Engineer: The target is a bacterial Raf kinase inhibitor-like protein of the YbhB/YbcL family, and the binder is a 72-residue minibinder.

Target sequence: MQTIPIEHRHTDVGGKNQSPPLQWTDPPGPTKTFALVCVDPDAPGGDFVHWVVYNLPAETRRLDGGLSREPTLANGSSQGKNDFDQIGYDGPAPPPGKPHHYIFRLYALDTKLNLPAEATREQLEKAMQGHIVGQAELVGVYEHKE

Starting design: NRNNYEELIFFRPDTVEGVSVDLEYDEEDGETYYVLRIYYKDGSEQEHDFDEEDYDQVLEAAAIVEKAIENQ

In silico complex, binder last:
């Protein structure tokens, strides 16, 4: 479990608020698109959504760091609304006192999703039901110290 | 992983039934390495090889698979 680098932490904790670079290989054969969410399950109010991405093309094998905050990315994929009420990625900014886990979950889907840009994590998860053909996960950790 | 990218490993969470981390030996170069094996209800399996130095990554991947089994 890797500590989230400062570049990928929220500016409220001294970071640069840049999305982290991610990569993958060997998606399941029926994959048509990918979706990605980043969630902090340790937030005081429960699951706190940091990033929603969907309709990534089937040929995608990586996301470069520092993606734009556009609702539609250059490759035709979409970014949704996070729990900062913003489009795209916002990094960790937890209250001080304990480490938080930031779960990056990547879904391989057998269909393109019929969702507008700026969809919520809840809308994405509903649309994915019955279409998930593979899943990958990566966990980062960060504790804000006083 | 020494590049700037973190690698995500796909598996099928709805049909997975087991996971193992096996230590194996390559007689040609004299090195040990880890194999993550993921077992499915239909009898199929999936393998991923890791260098000895990546042990923490292997354990994290195995734990993710184990959690998926528990959540079925």

How does the design sit?

Analyst: All structures and effects here are computed predictions, assessed at the interface rather than measured. The binder's first strand pairs with the target's backbone at Gln23, and the following loop does so at Gln135. Between these points, binder Leu8 and Phe10 lie against a hydrophobic patch that includes target Leu22, Trp24, Phe34, Leu106 and Leu138. The binder's helix reaches target Met1 and Glu137.

Engineer: What does glutamate in place of binder Leu8 do?

Analyst: It causes a large predicted loss. Leucine nestles among target Leu22, Trp24, Leu106 and Leu138, whereas the glutamate candidate has no reliable placement. Burying a charge there is probably too costly.

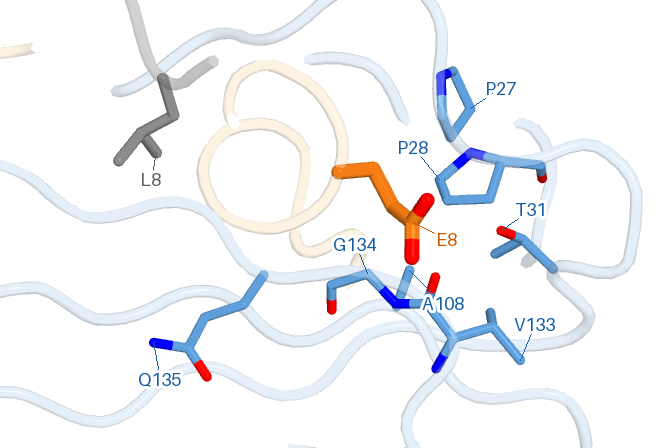
Glutamate in place of Leu8, overlaid on the earlier pose near target Pro27, Ala108 and Gln135, with old side chains gray, new ones orange and target residues blue. Here and below, any dashes link polar atoms that lie close in one sampled model; the discussion ignores those that don't recur across predictions.

Engineer: And serine in place of binder Phe11?

Analyst: That is expected to hurt. Phenylalanine rests against target Gln135 while their backbones hydrogen-bond. With serine the binding geometry is uncertain, suggesting that the ring helps steady this loop.

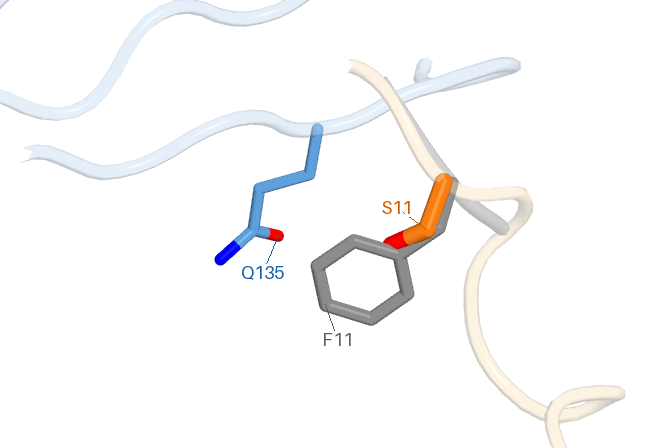
Serine in place of Phe11, beside target Gln135.

Engineer: What about methionine in place of binder Leu8?

Analyst: Predicted binding is stronger, making this the best design so far. Methionine trades target Leu106 for Phe104 and extends the backbone pairing to Thr25, which also gains a hydrogen bond with binder Phe10. Binder Tyr5 loses some packing. The flexible, unbranched side chain may let the strand settle more closely.

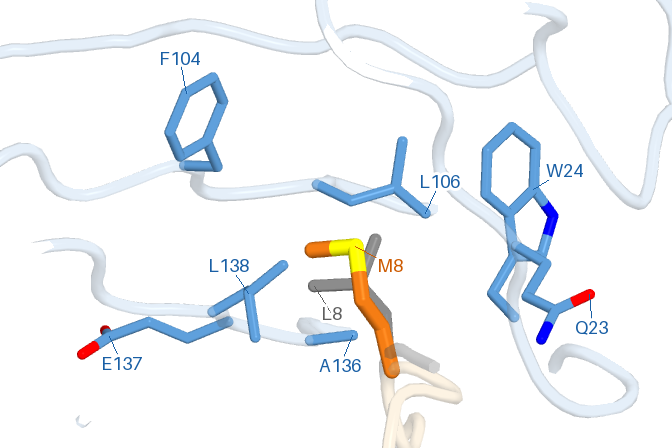
Methionine in place of Leu8, among target Trp24, Phe104, Leu106 and Leu138.

Engineer: With Met8 kept, how does alanine in place of binder Phe10 fare?

Analyst: Predicted binding is far weaker, and no dependable pose emerges. The ring covers target Trp24, Pro27, Phe34, Leu106 and their neighbors. A methyl group presumably leaves too much of that surface unfilled.

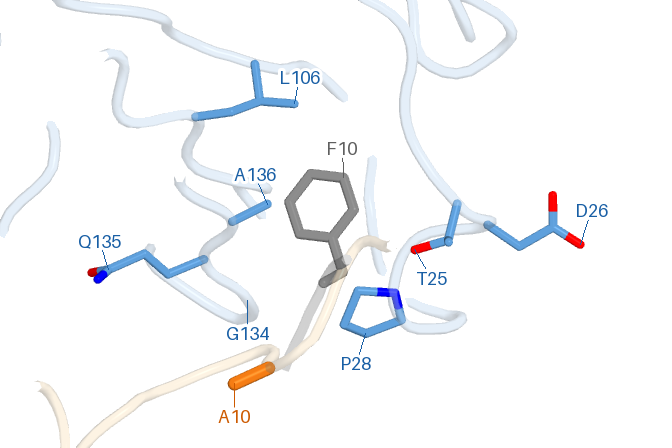
Alanine in place of Phe10, overlaid on the earlier pose near target Pro28, Leu106 and Ala136.

Engineer: In the binder's helix, what about leucine in place of Ile64?

Analyst: It is predicted to destabilize the complex. Both side chains touch target Glu137, and binder Met8 even picks up target Leu106, so the contacts don't explain the loss.

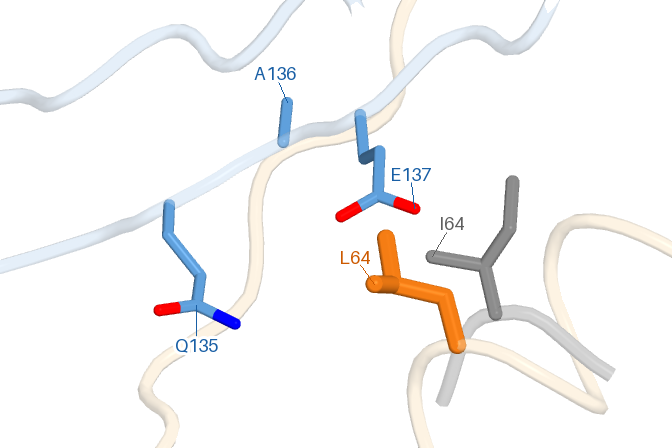
Leucine in place of Ile64, near target Glu137.

Engineer: Suppose the binder has isoleucine in place of Met8 and leucine in place of Phe10.

Analyst: The predicted loss is large. Both original residues fill the hydrophobic patch, and this candidate cannot be placed with confidence. Isoleucine branches next to the backbone and leucine is smaller than phenylalanine, but this pair alone can't show which matters.

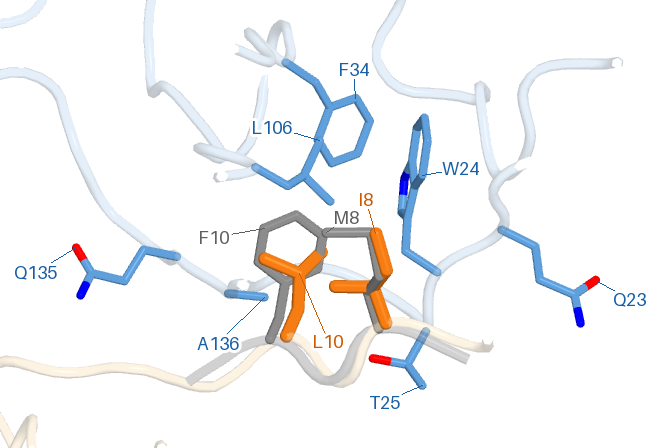
Isoleucine in place of Met8 and leucine in place of Phe10, near target Trp24, Phe34 and Leu106.

Engineer: How about asparagine in place of binder Ile9, with tyrosine in place of Glu60?

Analyst: Together they are expected to hurt. Tyrosine swaps glutamate's hydrogen bond to target Met1 for one to His101. Asparagine gives up isoleucine's packing against target Thr25, and binder Met8 and Phe10 lose backbone bonding there. That loosening may outweigh the new bond, though neither edit is isolated.

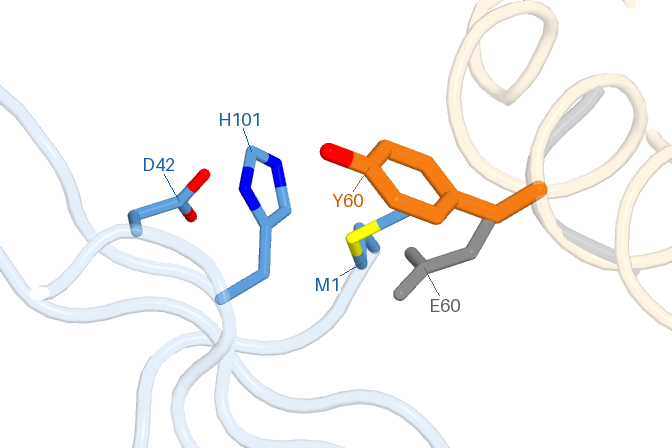
Tyrosine in place of Glu60, near target Met1, Asp42 and His101, with the old binder overlaid on the new pose.

Engineer: And valine in place of binder Ile9?

Analyst: Predicted binding is essentially unchanged. Valine leans on target Thr25 just as isoleucine does, so the extra carbon seems dispensable. The best design so far keeps Ile9.

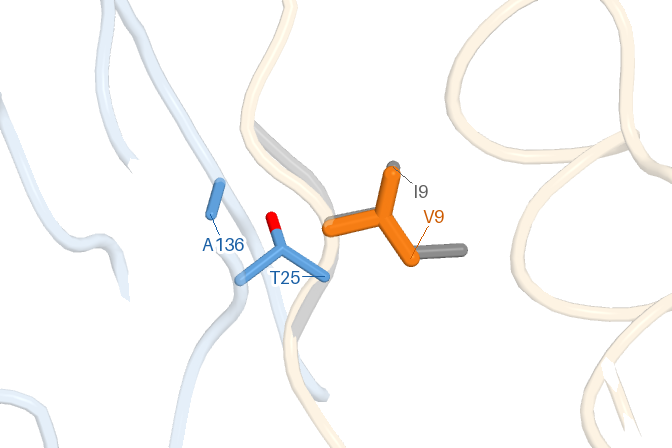
Valine in place of Ile9, near target Thr25 and Ala136.

Engineer: What happens with valine in place of binder Met8 and phenylalanine in place of Glu60?

Analyst: They are predicted to destabilize the complex severely, leaving its arrangement unresolved. Valine probably lacks methionine's reach toward target Phe104, and phenylalanine's ring cannot make glutamate's hydrogen bond to target Met1. Either could contribute.

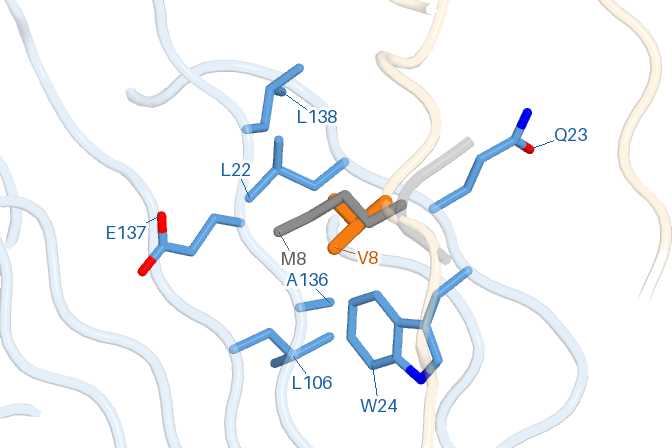
Valine in place of Met8, near target Leu22, Trp24 and Leu138.

Engineer: What about glutamine in place of binder Glu7, with leucine in place of Met8?

Analyst: Predicted binding is weaker. Glutamine hydrogen-bonds to target Gln23 but loses glutamate's contact with Trp24 and Thr25. Leucine returns to its starting contacts, without target Phe104 or the pairing at Thr25. That fits the earlier preference for methionine, though glutamine's share is unknown.

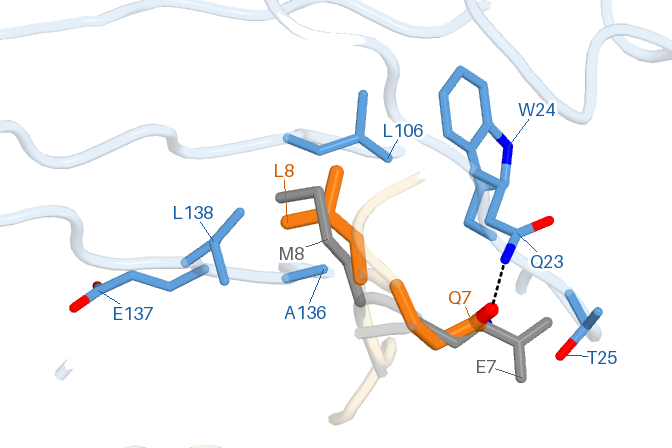
Leucine in place of Met8 and glutamine in place of Glu7, near target Gln23, Thr25 and Leu106.

Engineer: And phenylalanine in place of binder Met8, with valine in place of Ile9?

Analyst: That pair brings a predicted loss. The ring reaches further, adding target Leu36 and Leu106, but the backbone bonds to Thr25 disappear and valine drifts off that residue. Since valine alone is neutral, the ring is the likelier cause, perhaps wedging the strands apart.

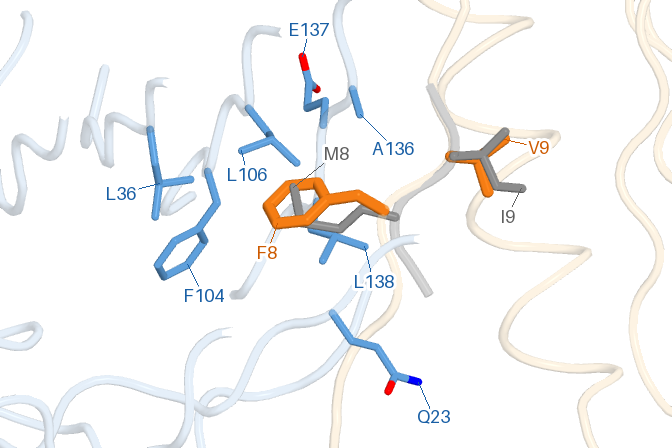
Phenylalanine in place of Met8 and valine in place of Ile9, near target Leu36, Phe104 and Leu106.

Engineer: What does lysine in place of binder Pro13 do?

Analyst: It is expected to hurt. Proline sits against target Gly134 and Gln135, while lysine only grazes Gln135. Proline's rigid ring may also hold the loop in shape.

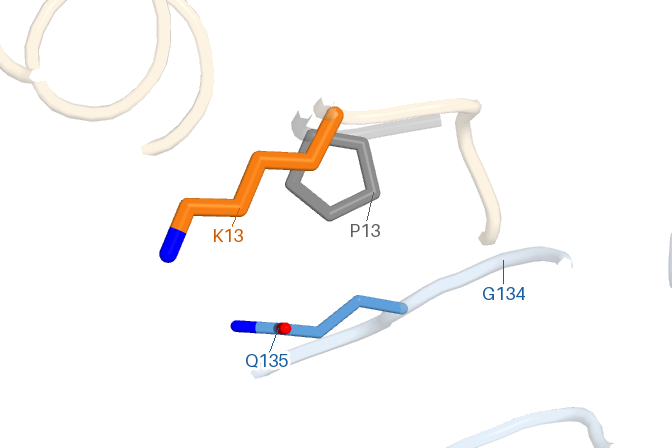
Lysine in place of Pro13, beside target Gly134 and Gln135.

Engineer: How does the binder fare with lysine in place of Glu7 and leucine in place of Phe10?

Analyst: This is a predicted gain, and it becomes the best design so far. Lysine keeps glutamate's contacts with target Gln23, Trp24 and Thr25. Leucine covers less than the ring, losing target Phe34 among others, but retains Trp24, Pro27 and Leu106. A positive charge may suit this acidic binder, though the contacts don't explain the gain or single out either edit. Leucine's acceptance here does point to isoleucine at position 8 as the earlier problem.

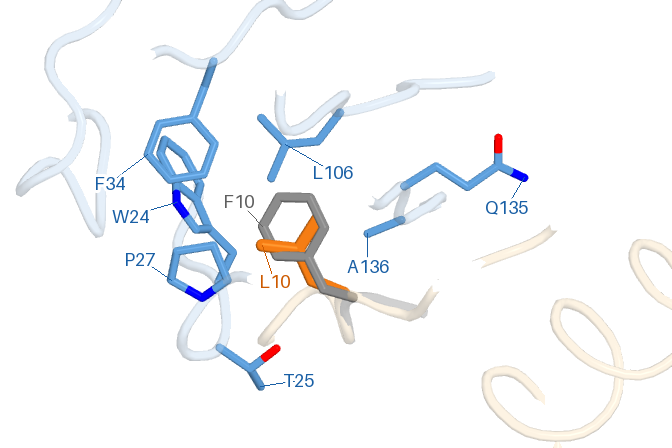
Leucine in place of Phe10, near target Trp24, Pro27, Phe34 and Leu106.

Engineer: Carrying Lys7 and Leu10 forward, what about aspartate in place of binder His48?

Analyst: Predicted binding weakens. Histidine, on the binder's fourth strand, lies against target Thr25, which the shorter aspartate scarcely reaches. Binder Tyr5 and Glu6 gain hydrogen bonds to the target, apparently without compensating.

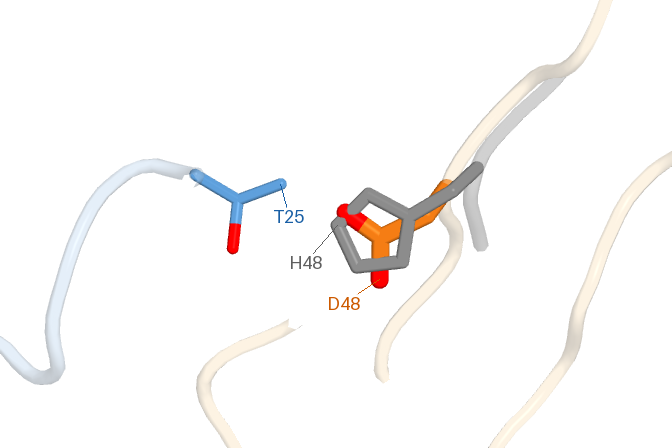
Aspartate in place of His48, beside target Thr25.

Engineer: And glycine in place of binder Asn4, with tyrosine in place of Glu6?

Analyst: These are predicted to stabilize the complex, giving a new best design so far. Glutamate hydrogen-bonds to target Met1, whereas tyrosine packs against Gln2, Pro20, Pro21 and Leu138 and pairs its backbone with Pro21 and Gln23. Asparagine has no steady contact, and glycine merely brushes target Pro21. Aromatic rings sit well on prolines, so tyrosine is a plausible contributor, but glycine's flexibility could matter too.

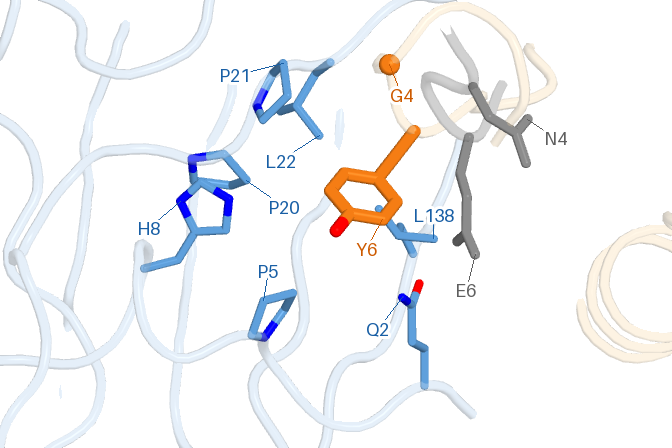
Tyrosine in place of Glu6 and glycine in place of Asn4, near target Gln2, Pro20, Pro21 and Leu138.

Engineer: With both retained, what about threonine in place of binder Tyr6 and arginine in place of Leu10?

Analyst: Expected binding drops sharply, with no trustworthy pose. Threonine removes the ring from target Pro20 and Pro21, while arginine brings charge to where leucine meets Trp24 and Leu106. Either could be responsible.

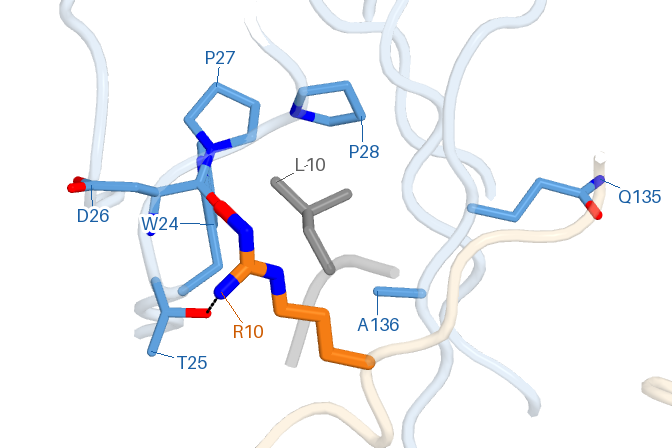
Arginine in place of Leu10, near target Trp24, Pro27 and Ala136.

Engineer: How about aspartate in place of binder Met8 and tyrosine in place of Ile9?

Analyst: They are expected to hurt badly, and the binder's position becomes uncertain. Methionine now lies among target Leu22, Leu36, Phe104 and Leu106, while isoleucine makes only glancing contact. Aspartate probably repeats glutamate's buried charge, although tyrosine's effect isn't separated.

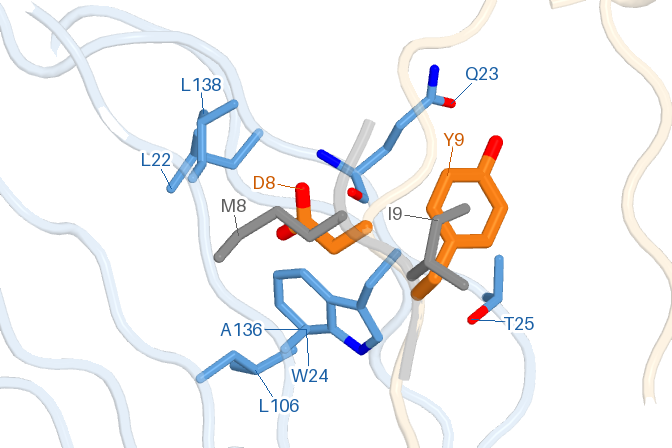
Aspartate in place of Met8 and tyrosine in place of Ile9, overlaid on the earlier pose near target Leu22, Trp24 and Leu106.

Engineer: And histidine in place of binder Met8, with leucine in place of Pro13?

Analyst: Predicted binding is much weaker, and the binder sits differently. Histidine leaves methionine's pocket for target Ala108, Gly134 and Ala136, while position 13 moves from target Gly134 and Gln135 to Pro21 and Gln23. A polar ring and a looser loop could each disturb the original alignment.

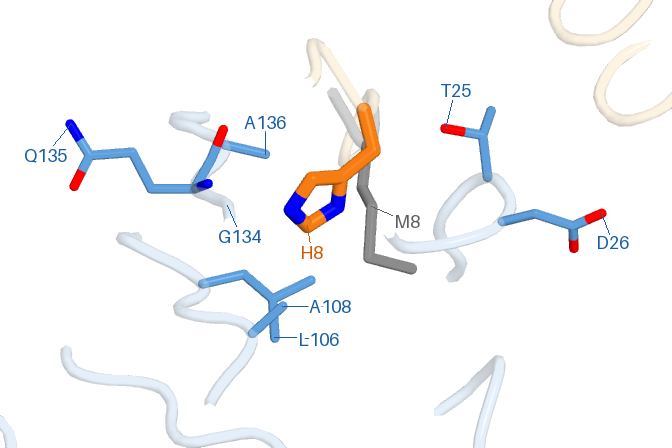
Histidine in place of Met8, near target Ala108, Gly134 and Ala136, with the old binder overlaid on the new pose.

Engineer: What about serine in place of binder Phe11 together with tyrosine in place of His48?

Analyst: The result is a large predicted loss. Serine keeps the backbone bond to target Gln135, but both it and binder Pro13 lose their packing there. Tyrosine only skims target Thr25, where histidine rests. Serine is unfavorable alone in the starting design, and tyrosine may add to the cost.

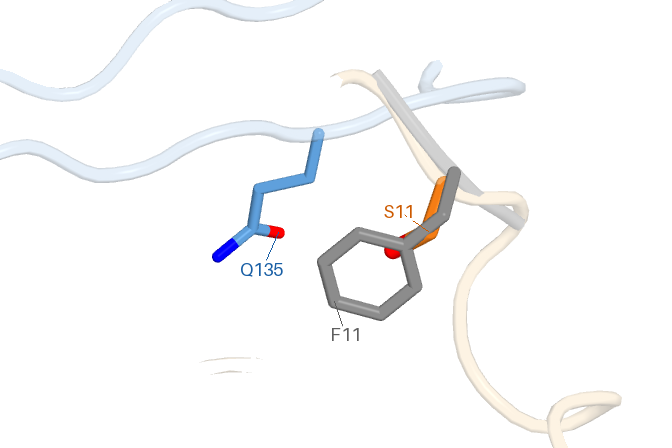
Serine in place of Phe11, beside target Gln135.

Engineer: Which design is best overall?

Analyst: The one carrying Gly4, Tyr6, Lys7, Met8 and Leu10. Its predicted binding is far stronger than the starting design's, and its interface is modelled with confidence.

Final design: NRNGYYKMILFRPDTVEGVSVDLEYDEEDGETYYVLRIYYKDGSEQEHDFDEEDYDQVLEAAAIVEKAIENQ

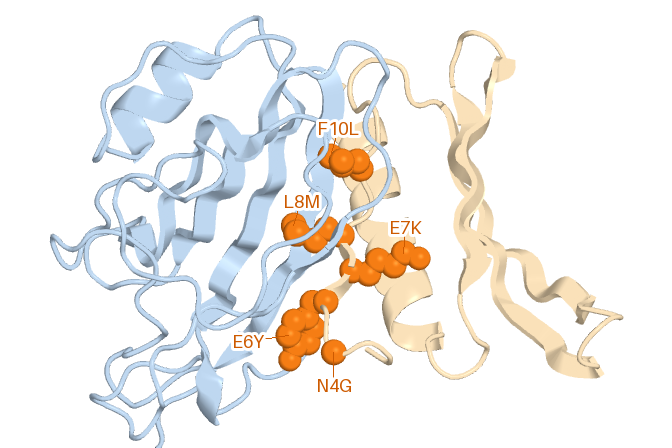
The whole final complex, with the target pale blue, the binder pale orange and side chains that differ from the start as orange spheres.

Engineer: So what does this target want from a binder?

Analyst: The predictions favor a strand paired with the target's backbone from Pro21 to Thr25, followed by a loop bonded to Gln135. Binder position 8 needs a flexible hydrophobic side chain near target Phe104 and Leu106, with methionine ahead of leucine. Charge fares badly there, as do candidates carrying isoleucine, valine or histidine, and phenylalanine seems too bulky. Position 10 needs a substantial hydrophobe, leucine or phenylalanine, against target Trp24 and Leu106, so avoid alanine and probably arginine.

Around that core, the predictions favor binder Tyr6 on the target's prolines, alongside Gly4, and Lys7 alongside Leu10, though each pair is supported only jointly. They also favor keeping binder Phe11 and Pro13 against target Gln135, His48 against Thr25 and Ile64 against Glu137. Extra side-chain contact appears a poor trade when it costs backbone pairing.